Engineer: The target is D-glycero-alpha-D-manno-heptose-1,7-bisphosphate 7-phosphatase from Alteromonadales, an enzyme that removes a phosphate from a bacterial sugar. The chain here may be only one domain of it. Target sequence: MLNKGLFLDRDGVINVDKGYVGNVADFEFMDGIFQLIKQFTKLGFIPIIITNQSGIGRGFYTEETFLKLCEWMNSRFAEHDIAPIPVYFCPHHPTDARGEYLADCQCRKPQPGLFFKAAKDYRVDLSQSIMIGDSLRDLEAAEAAGIPVRLWVTEIKQNQIASSCTHSYNTLSEIDPMTIHPNGVGKNA

Engineer: The binder is a 64-residue minibinder. Starting design: MEGLSEEEKVKKADEKRNELRELRQTIVFAFQQLAETNPGIDKEKIKKILAEVYARNAKKILSQ

Predicted structure:
């Protein structure tokens, strides 16, 4: 039996997007994120973070620094009775990166590579899964991975036109997990 | 050019937002490096210079 995944972007979903969030001092959790994760977990979804972190490849912070931030983030989740959330990240950038990080890779969203890797590692059925992102490239990556429910959290008013988006919201608190199921949104059968 | 569908316009807006985000990240990093390597630097003066750099590059992104 395969698991259902709740795939989450980090910046703009887990934490407030300040344009540069490489350390604890700049990390502010999004309003409503802890409750939202707990609600989806209660419905049987396994949360997994899929994030582009080109700041690593661009030399703004190291992988070591990023992984320490992830440990800190998970200690905050534990304080809210949330089990550790796996983090999958792409450190690359196609044009502005150092050394091996300068790459047109398969893991940088909108490429779906990290979704496939996470699904294999955690035995997730992507067709029974949900993605929450703040950018269309998050949703495009999820669509390419075969995820039928793709939630866009955005201030852009005309967001219902984007084909990669199945639902759009201005805030996380507007999301009601009880009304959102892969079987009821775009799942073929 | 002109003739973009509504979906293409929305995607363009989102792409510009992502480019501005990356620009802001670069500017914040530059400020932090200057401040860390020069403890006595006039931070307000540097912020003004970097704000001008941001504004010029942001204008180019938004005009695309």

Engineer: Where on the target does it sit?

Analyst: On a surface built largely from loops. One stretch runs from Asp17 to Tyr20, with Phe60 and the helix residues Asp26 and Arg58 nearby. Another holds Asp134 and Ser135, leading into Leu136 and Arg137 on a helix. A third runs from Glu155 to Ser163, beside Trp152 on a strand. In the starting design, the binder's helix 1 supplies the main contacts. Its Glu7 hydrogen-bonds to Ser163, Asp14 meets Ser135 and Leu136, Arg21 forms salt bridges with Asp17 and Asp134, and Phe29 rests on Phe60.

Engineer: How firm is all this?

Analyst: The structures and the effects on binding alike are a prediction model's reasonable guesses; nothing here is measured.

Engineer: The first round puts proline in place of Glu6, methionine in place of Phe29 and phenylalanine in place of Lys43. Is this variant a stronger binder than the starting design?

Analyst: Yes, it is predicted to be stronger, so all three changes carry forward. Met29, on helix 1, still packs against the target's Phe60, as Phe29 did; both side chains are nonpolar, which plausibly suits that aromatic surface. Pro6 makes only light contact with Ile161, and Phe43, on helix 2, has no steady contact, like the lysine before it. Elsewhere, the binder's Arg24 gains a hydrogen bond to the backbone of Lys18, while Lys11 loses its salt bridge with Glu140. These contacts don't settle which change matters.

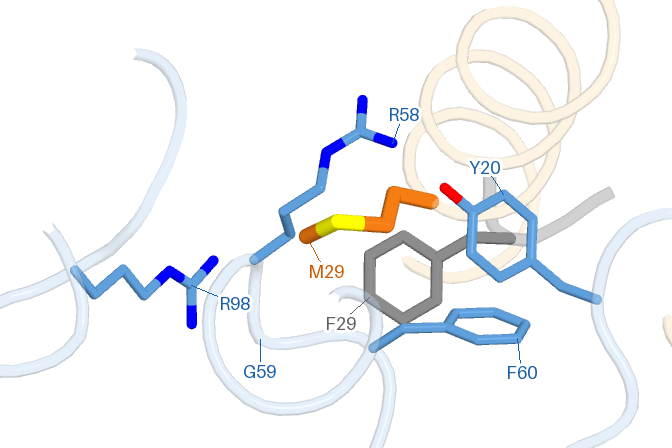
Methionine in place of Phe29 on the binder, with the old side chain in gray, the new one in orange, and the target's Tyr20, Arg58, Gly59, Phe60 and Arg98 in blue. Here and below, any dashes link polar atoms that lie close in one sampled model; the description keeps to bonds found in a majority of the models.

Engineer: Next, isoleucine in place of Val28 and asparagine in place of Ala51. For binding to the target, is that an upgrade or a downgrade?

Analyst: An upgrade, by prediction, and both changes join the current lead. Ala51, on helix 2, only grazes Lys18 of the target. Asn51 packs on that residue and hydrogen-bonds to its backbone, something alanine's side chain cannot do, which may be part of the gain. Val28, on helix 1, packs on Phe60, whereas Ile28 lightly touches Lys18 and Gly19 instead. The binder's Arg24 also picks up a salt bridge with Asp17. The two changes arrive together, so neither earns the credit alone.

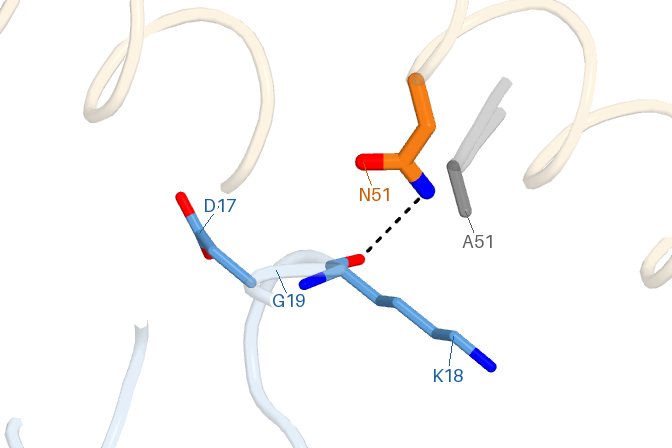
Asparagine in place of Ala51 on the binder, near the target's Asp17, Lys18 and Gly19.

Engineer: Now four changes to the current lead: aspartate in place of Glu7, glutamate in place of Asp14, glutamate in place of Gln25 and tyrosine in place of Asn51. Do they help or hurt?

Analyst: They hurt, and the predicted loss is large, so the current lead stands. At the start of helix 1, Glu7 packs on Ala162 and Ser163 and hydrogen-bonds to Ser163's side chain and backbone; Asp7 keeps only the backbone bond. Glu14 still reaches Leu136 but loses Ser135 and Trp152. Glu25 stays on Tyr20 but brings a negative charge near Asp17. Tyr51 gives up Asn51's contacts with Lys18 for a faint touch on Asp17 and Glu155. The shorter aspartate at position 7 may account for part of the loss, though the four can't be separated.

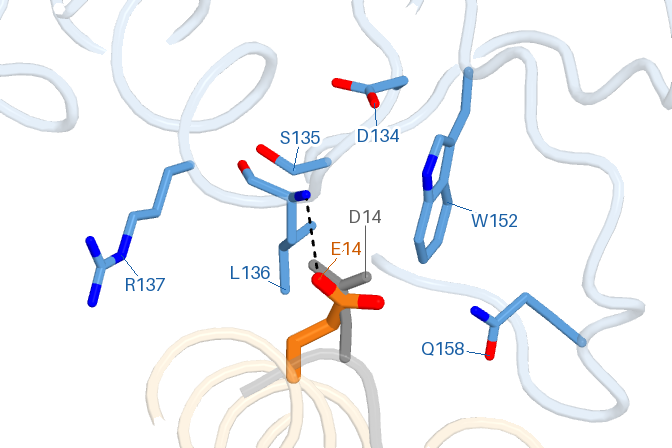
Glutamate in place of Asp14 on the binder, near the target's Asp134, Ser135, Leu136, Arg137, Trp152 and Gln158.

Engineer: The next round has isoleucine in place of Val10, glutamate in place of Arg21, valine in place of Arg24 and arginine in place of Lys59. Is the variant a stronger binder than the current lead?

Analyst: No, it is predicted to be much weaker, and none of it is kept. The model no longer places the binder with confidence, so there are no new contacts to read. In the current lead, Val10 packs on Trp152 and Gln160, Arg21 bridges Asp17 and Asp134, and Arg24 bridges Asp17, all from helix 1. Lys59, on helix 2, has no steady contact. A likely contributor is charge: glutamate at position 21 would set a negative group against two target aspartates.

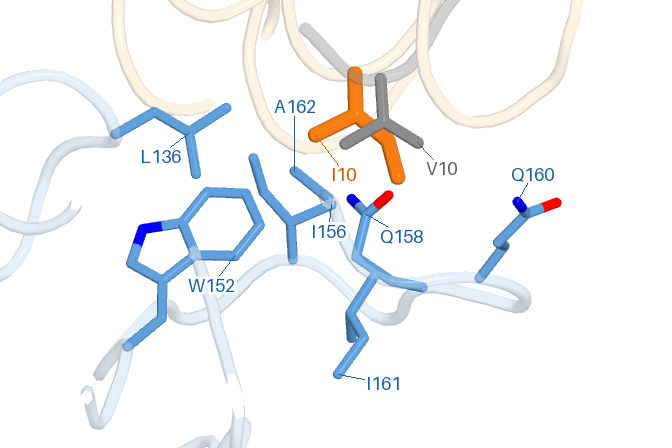
Isoleucine in place of Val10 on the binder, near the target's Leu136, Trp152, Ile156, Gln158, Gln160, Ile161 and Ala162.

Engineer: Leucine in place of Ala13 and tyrosine in place of Leu62 come next. An upgrade or a downgrade?

Analyst: A predicted upgrade, and both changes are carried forward. Ala13, on helix 1, has no steady contact; Leu13 packs on Ile156. Near the end of helix 2, Leu62 packs on Ile156, and Tyr62 covers Glu155 as well. Larger nonpolar surface around Ile156 is a plausible reason for the gain. It comes despite losses elsewhere, including the binder's Glu22 salt bridge with Arg108 and Thr26 hydrogen bond to Arg58. How much each change contributes is unknown.

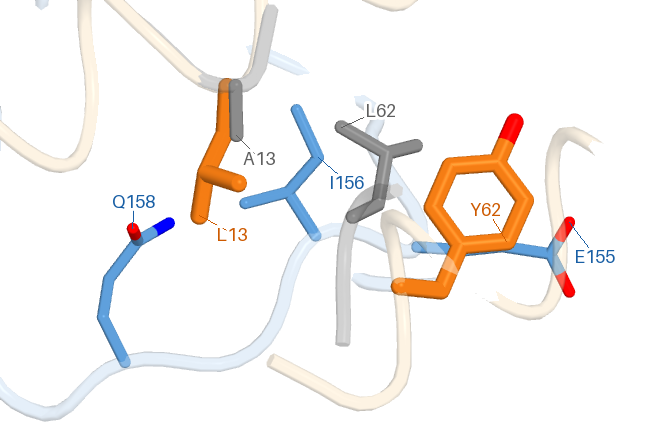
Leucine in place of Ala13 and tyrosine in place of Leu62, with the old binder laid onto the new pose, near the target's Glu155, Ile156 and Gln158.

Engineer: What about tryptophan in place of Leu13, serine in place of Arg24, lysine in place of Tyr62 and aspartate in place of Ser63? Do they help or hurt?

Analyst: They hurt badly, according to the prediction, and the current lead stays. Confidence in the binding pose disappears again. Before the round, Leu13 and Tyr62 both pack on Ile156, Arg24 bridges Asp17 and packs on Lys18, and Ser63 touches nothing steadily. Serine is uncharged, so it cannot replace Arg24's salt bridge, which may be one part of the problem. The round doesn't show whether tryptophan would be tolerated at position 13 by itself.

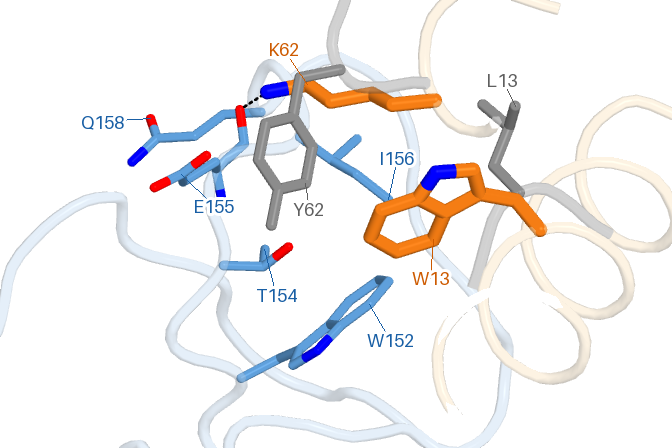
Tryptophan in place of Leu13 and lysine in place of Tyr62 on the binder, near the target's Trp152, Thr154, Glu155, Ile156 and Gln158.

Engineer: Next is glutamate in place of Gln25, this time with methionine in place of Lys47. Is it a stronger binder than the current lead?

Analyst: No, weaker, by prediction, so neither change is kept. Glu25 looks good on paper: it stays on Tyr20 and gains a salt bridge with Arg58. On helix 2, though, Lys47 bridges the target's Asp26, and Met47 merely brushes Lys18 and Gly19. Methionine carries no charge to answer that aspartate, a plausible cost. Met29 also loses its packing on Phe60.

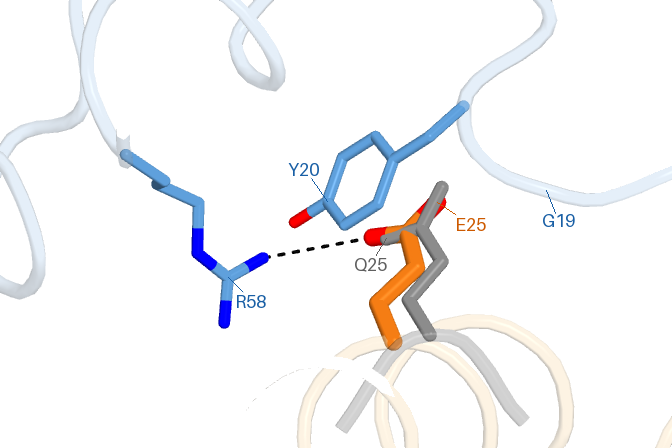
Glutamate in place of Gln25 on the binder, near the target's Gly19, Tyr20 and Arg58.

Engineer: Then asparagine in place of Asp14, methionine in place of Gln25, glutamate in place of Ile28 and glutamine in place of Lys47. An upgrade or a downgrade?

Analyst: A downgrade, and a large one in the predictions; the current lead is unchanged. The model finds no placement it trusts. At stake are Asp14's hydrogen bond to the backbone of Leu136 and its packing on Leu136 and Trp152, Gln25's packing on Tyr20, Ile28's light touch on Lys18 and Gly19, and Lys47's salt bridge with the target's Asp26. Glutamine, like methionine before it, lacks the charge for that last contact, which may contribute.

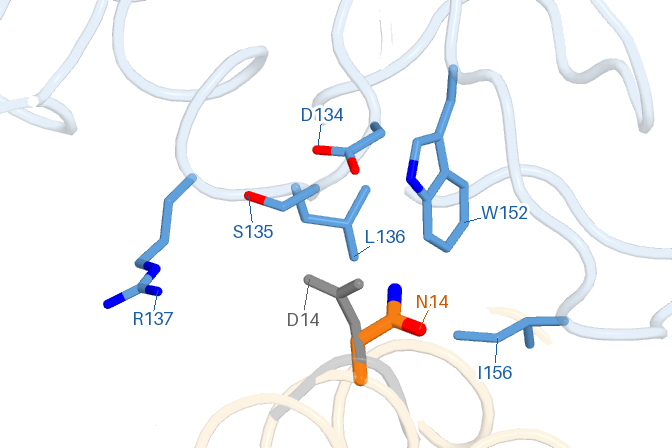
Asparagine in place of Asp14, with the variant laid onto the earlier design's pose, near the target's Asp134, Ser135, Leu136, Arg137, Trp152 and Ile156.

Engineer: Glutamate in place of Gln25 returns, now with alanine in place of Glu19. Does the pair help or hurt?

Analyst: Neither; predicted binding is about the same, and the current lead stays as it is. Position 19, on helix 1, has no steady contact before or after. Glu25 packs on Gly19 and Tyr20 but sits near Asp17, a like charge. Added packing and mild repulsion may roughly cancel. The binder's Asn18 also loses its packing on Arg137.

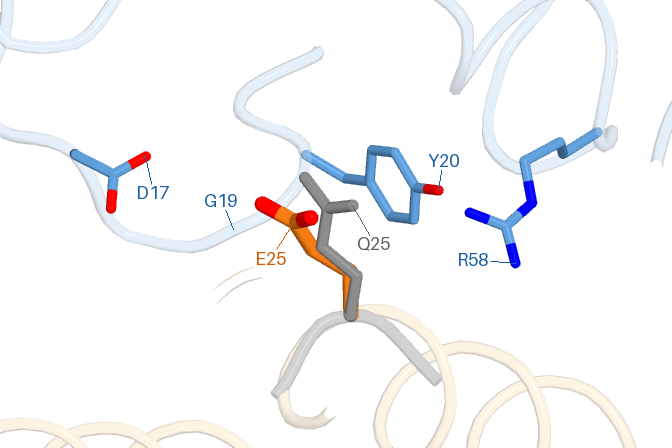
Glutamate in place of Gln25 on the binder, near the target's Asp17, Gly19, Tyr20 and Arg58.

Engineer: Now leucine in place of Asp14 and histidine in place of Arg21. Is this stronger than the current lead?

Analyst: No, far weaker, by prediction, and both changes are dropped. The pose is no longer confident. Asp14 had hydrogen-bonded to the backbone of Leu136, and Arg21 had packed on Asp17 while bridging it and Asp134. Leucine's nonpolar side chain cannot make that hydrogen bond, a likely part of the loss. Histidine's share can't be told apart.

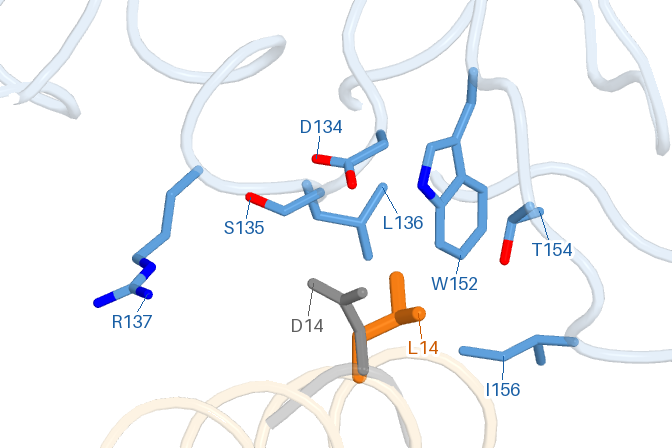
Leucine in place of Asp14, with the variant laid onto the earlier design's pose, near the target's Asp134, Ser135, Leu136, Arg137, Trp152, Thr154 and Ile156.

Engineer: Glutamate in place of Gln25 again, with serine in place of Gln32. Upgrade or downgrade?

Analyst: Neither; the model sees a sideways move, so the current lead remains. Glu25 trades Tyr20 for Gly19 and gains a salt bridge with Arg58. Gln32, further along helix 1, packs on Phe60, while Ser32 makes no steady contact, perhaps because it is smaller. The gain and the loss may offset each other.

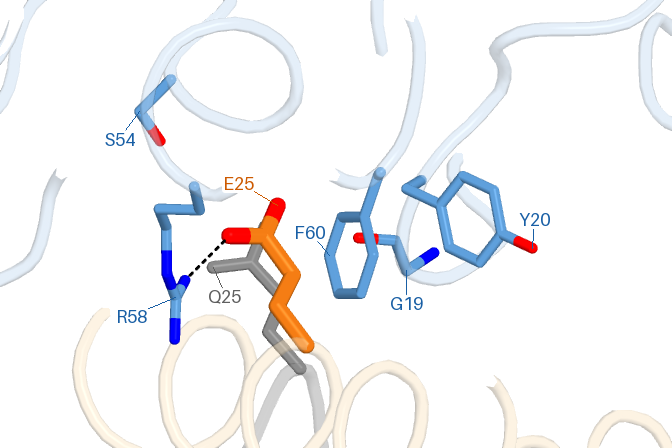
Glutamate in place of Gln25 on the binder, near the target's Gly19, Tyr20, Ser54, Arg58 and Phe60.

Engineer: Next, glycine in place of Asp14, leucine in place of Asn18, glutamine in place of Arg21 and phenylalanine in place of Tyr62. Help or hurt?

Analyst: They hurt, with a large predicted loss, and the current lead holds. Once more there is no reliable pose. The residues replaced are Asp14 on Leu136 and Trp152, Asn18 on Arg137, Arg21 on Asp17 and Asp134, and Tyr62 on Glu155 and Ile156. Glycine has no side chain to hold Asp14's contacts, which probably matters, but this round can't judge phenylalanine at position 62 on its own.

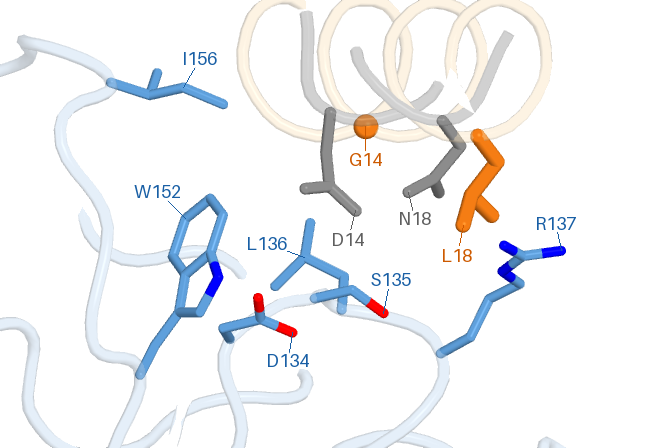
Glycine in place of Asp14 and leucine in place of Asn18, with the variant laid onto the earlier design's pose, near the target's Asp134, Ser135, Leu136, Arg137, Trp152 and Ile156.

Engineer: This round puts isoleucine in place of Lys16, glutamate in place of Gln25, aspartate in place of Thr26 and serine in place of Gln32. Is it a stronger binder than the current lead?

Analyst: Yes, stronger, by prediction, and all four changes are carried forward. The binder's Asp26, on helix 1, forms a salt bridge with Arg58 where Thr26 had no steady contact. Glu25 packs on Gly19 and Tyr20, still near Asp17's like charge, and Ser32 keeps contact with Phe60. Ile16 touches nothing steadily. Since the changes at 25 and 32 made no difference as a pair, the gain seems to depend on adding those at 16 and 26. The new salt bridge is the more visible explanation.

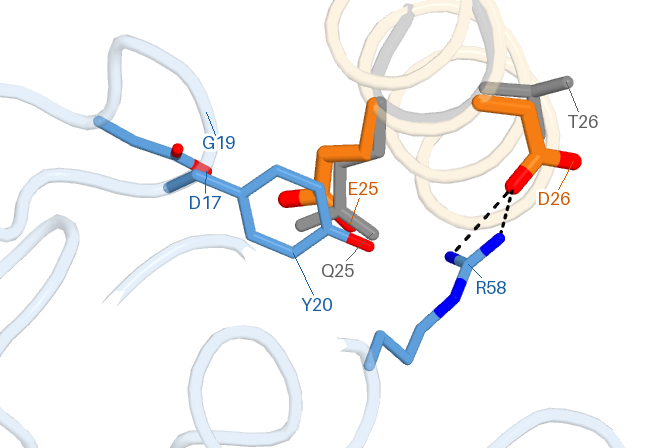
Glutamate in place of Gln25 and aspartate in place of Thr26 on the binder, near the target's Asp17, Gly19, Tyr20 and Arg58.

Engineer: From there, tryptophan in place of the binder's Asp26, valine in place of Phe43 and asparagine in place of Tyr62. Upgrade or downgrade?

Analyst: A downgrade, the model predicts, so the current lead keeps its residues. Trp26 packs on Asp96 but loses the salt bridge with Arg58, having no charge to offer. Phe43, which by now packs on Phe60, gives way to a smaller valine with no steady contact. Asn62 holds on to Glu155 and Ile156 and even adds hydrogen bonds, to the backbone of Ile156 and, through its own backbone, to Lys157. Those additions evidently don't rescue the round.

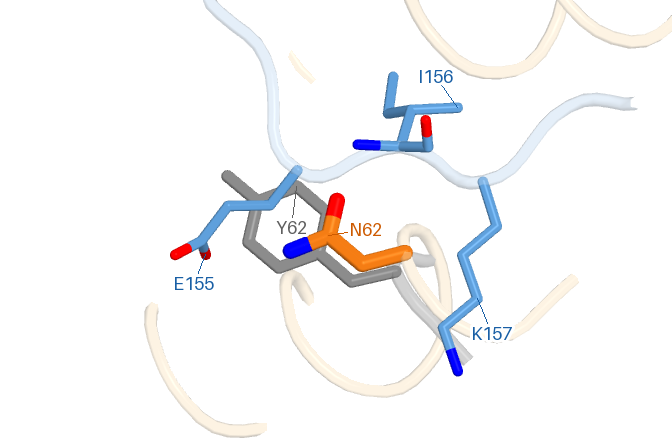
Asparagine in place of Tyr62 on the binder, near the target's Glu155, Ile156 and Lys157.

Engineer: And histidine in place of Glu7, histidine in place of Arg21 and arginine in place of Tyr62?

Analyst: They hurt, and by a wide margin in the predictions; none is kept. His7 packs on Ala162 and Ser163 but loses both of Glu7's hydrogen bonds to Ser163. His21 keeps a hydrogen bond to Asp17 without either salt bridge. Arg62 bridges Glu155 but no longer packs on Ile156. Histidine is usually mostly uncharged near neutral pH, so it may be a poor stand-in for Arg21 between two aspartates.

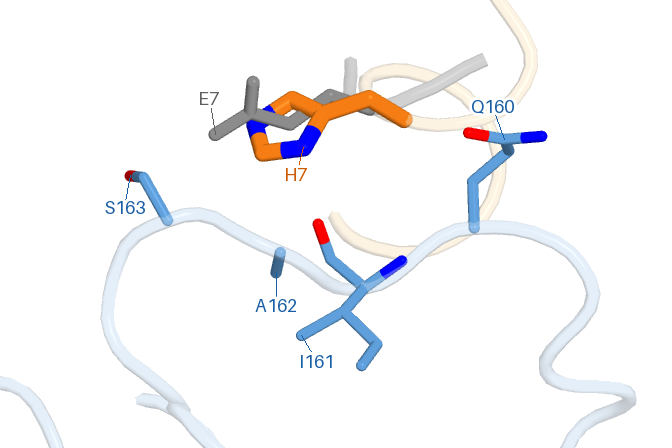
Histidine in place of Glu7 on the binder, near the target's Gln160, Ile161, Ala162 and Ser163.

Engineer: So which design finishes best?

Analyst: The one that took on isoleucine at 16, glutamate at 25, aspartate at 26 and serine at 32, on top of the earlier gains. It is predicted to bind far better than the starting design, with a confident modelled interface. Final sequence: MEGLSPEEKVKKLDEIRNELRELREDIIMAFSQLAETNPGIDFEKIKKILNEVYARNAKKIYSQ

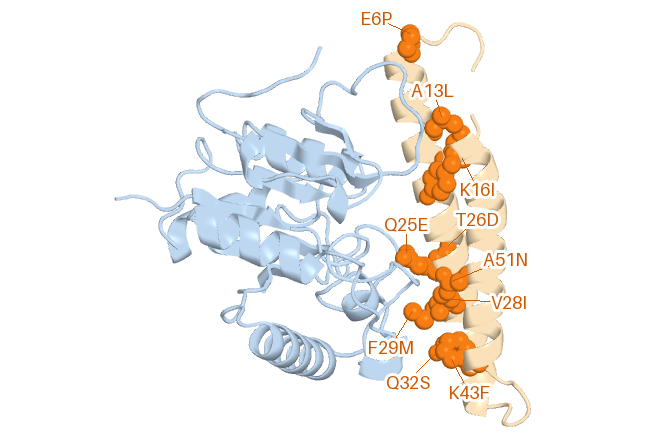
The whole final complex, with the target in pale blue, the binder in pale orange, and the side chains that differ from the starting design as orange spheres.

Engineer: What does this target want from a binder?

Analyst: The predictions favor a helix 1 with charges matched to the surface. Position 21 wants arginine, facing Asp17 and Asp134: glutamate, glutamine and histidine all appear in rounds with large losses, though never alone. Arginine at 24 also suits Asp17. Position 14 favors aspartate, beside Leu136 and Trp152; glutamate, asparagine, leucine and glycine all come in losing rounds. Glutamate at 7 suits Ser163 better than aspartate or histidine seems to.

On the other side, an acidic residue at 26 suits Arg58, and a lysine at 47 suits the target's own Asp26. Phe60 favors nonpolar neighbors such as Met29 and Phe43, and Ile156 favors Leu13 and Tyr62. Asn51 fits the backbone of Lys18. Glutamate at 25 is tolerated, but its worth depends on its company.

What to avoid is negative charge at position 21, and trading away the charged or hydrogen-bonding side chains at 7, 14, 24 and 47. Most of these changes were tested in groups, so each lesson is a strong hint at best, and whether any of these designs truly binds remains unknown.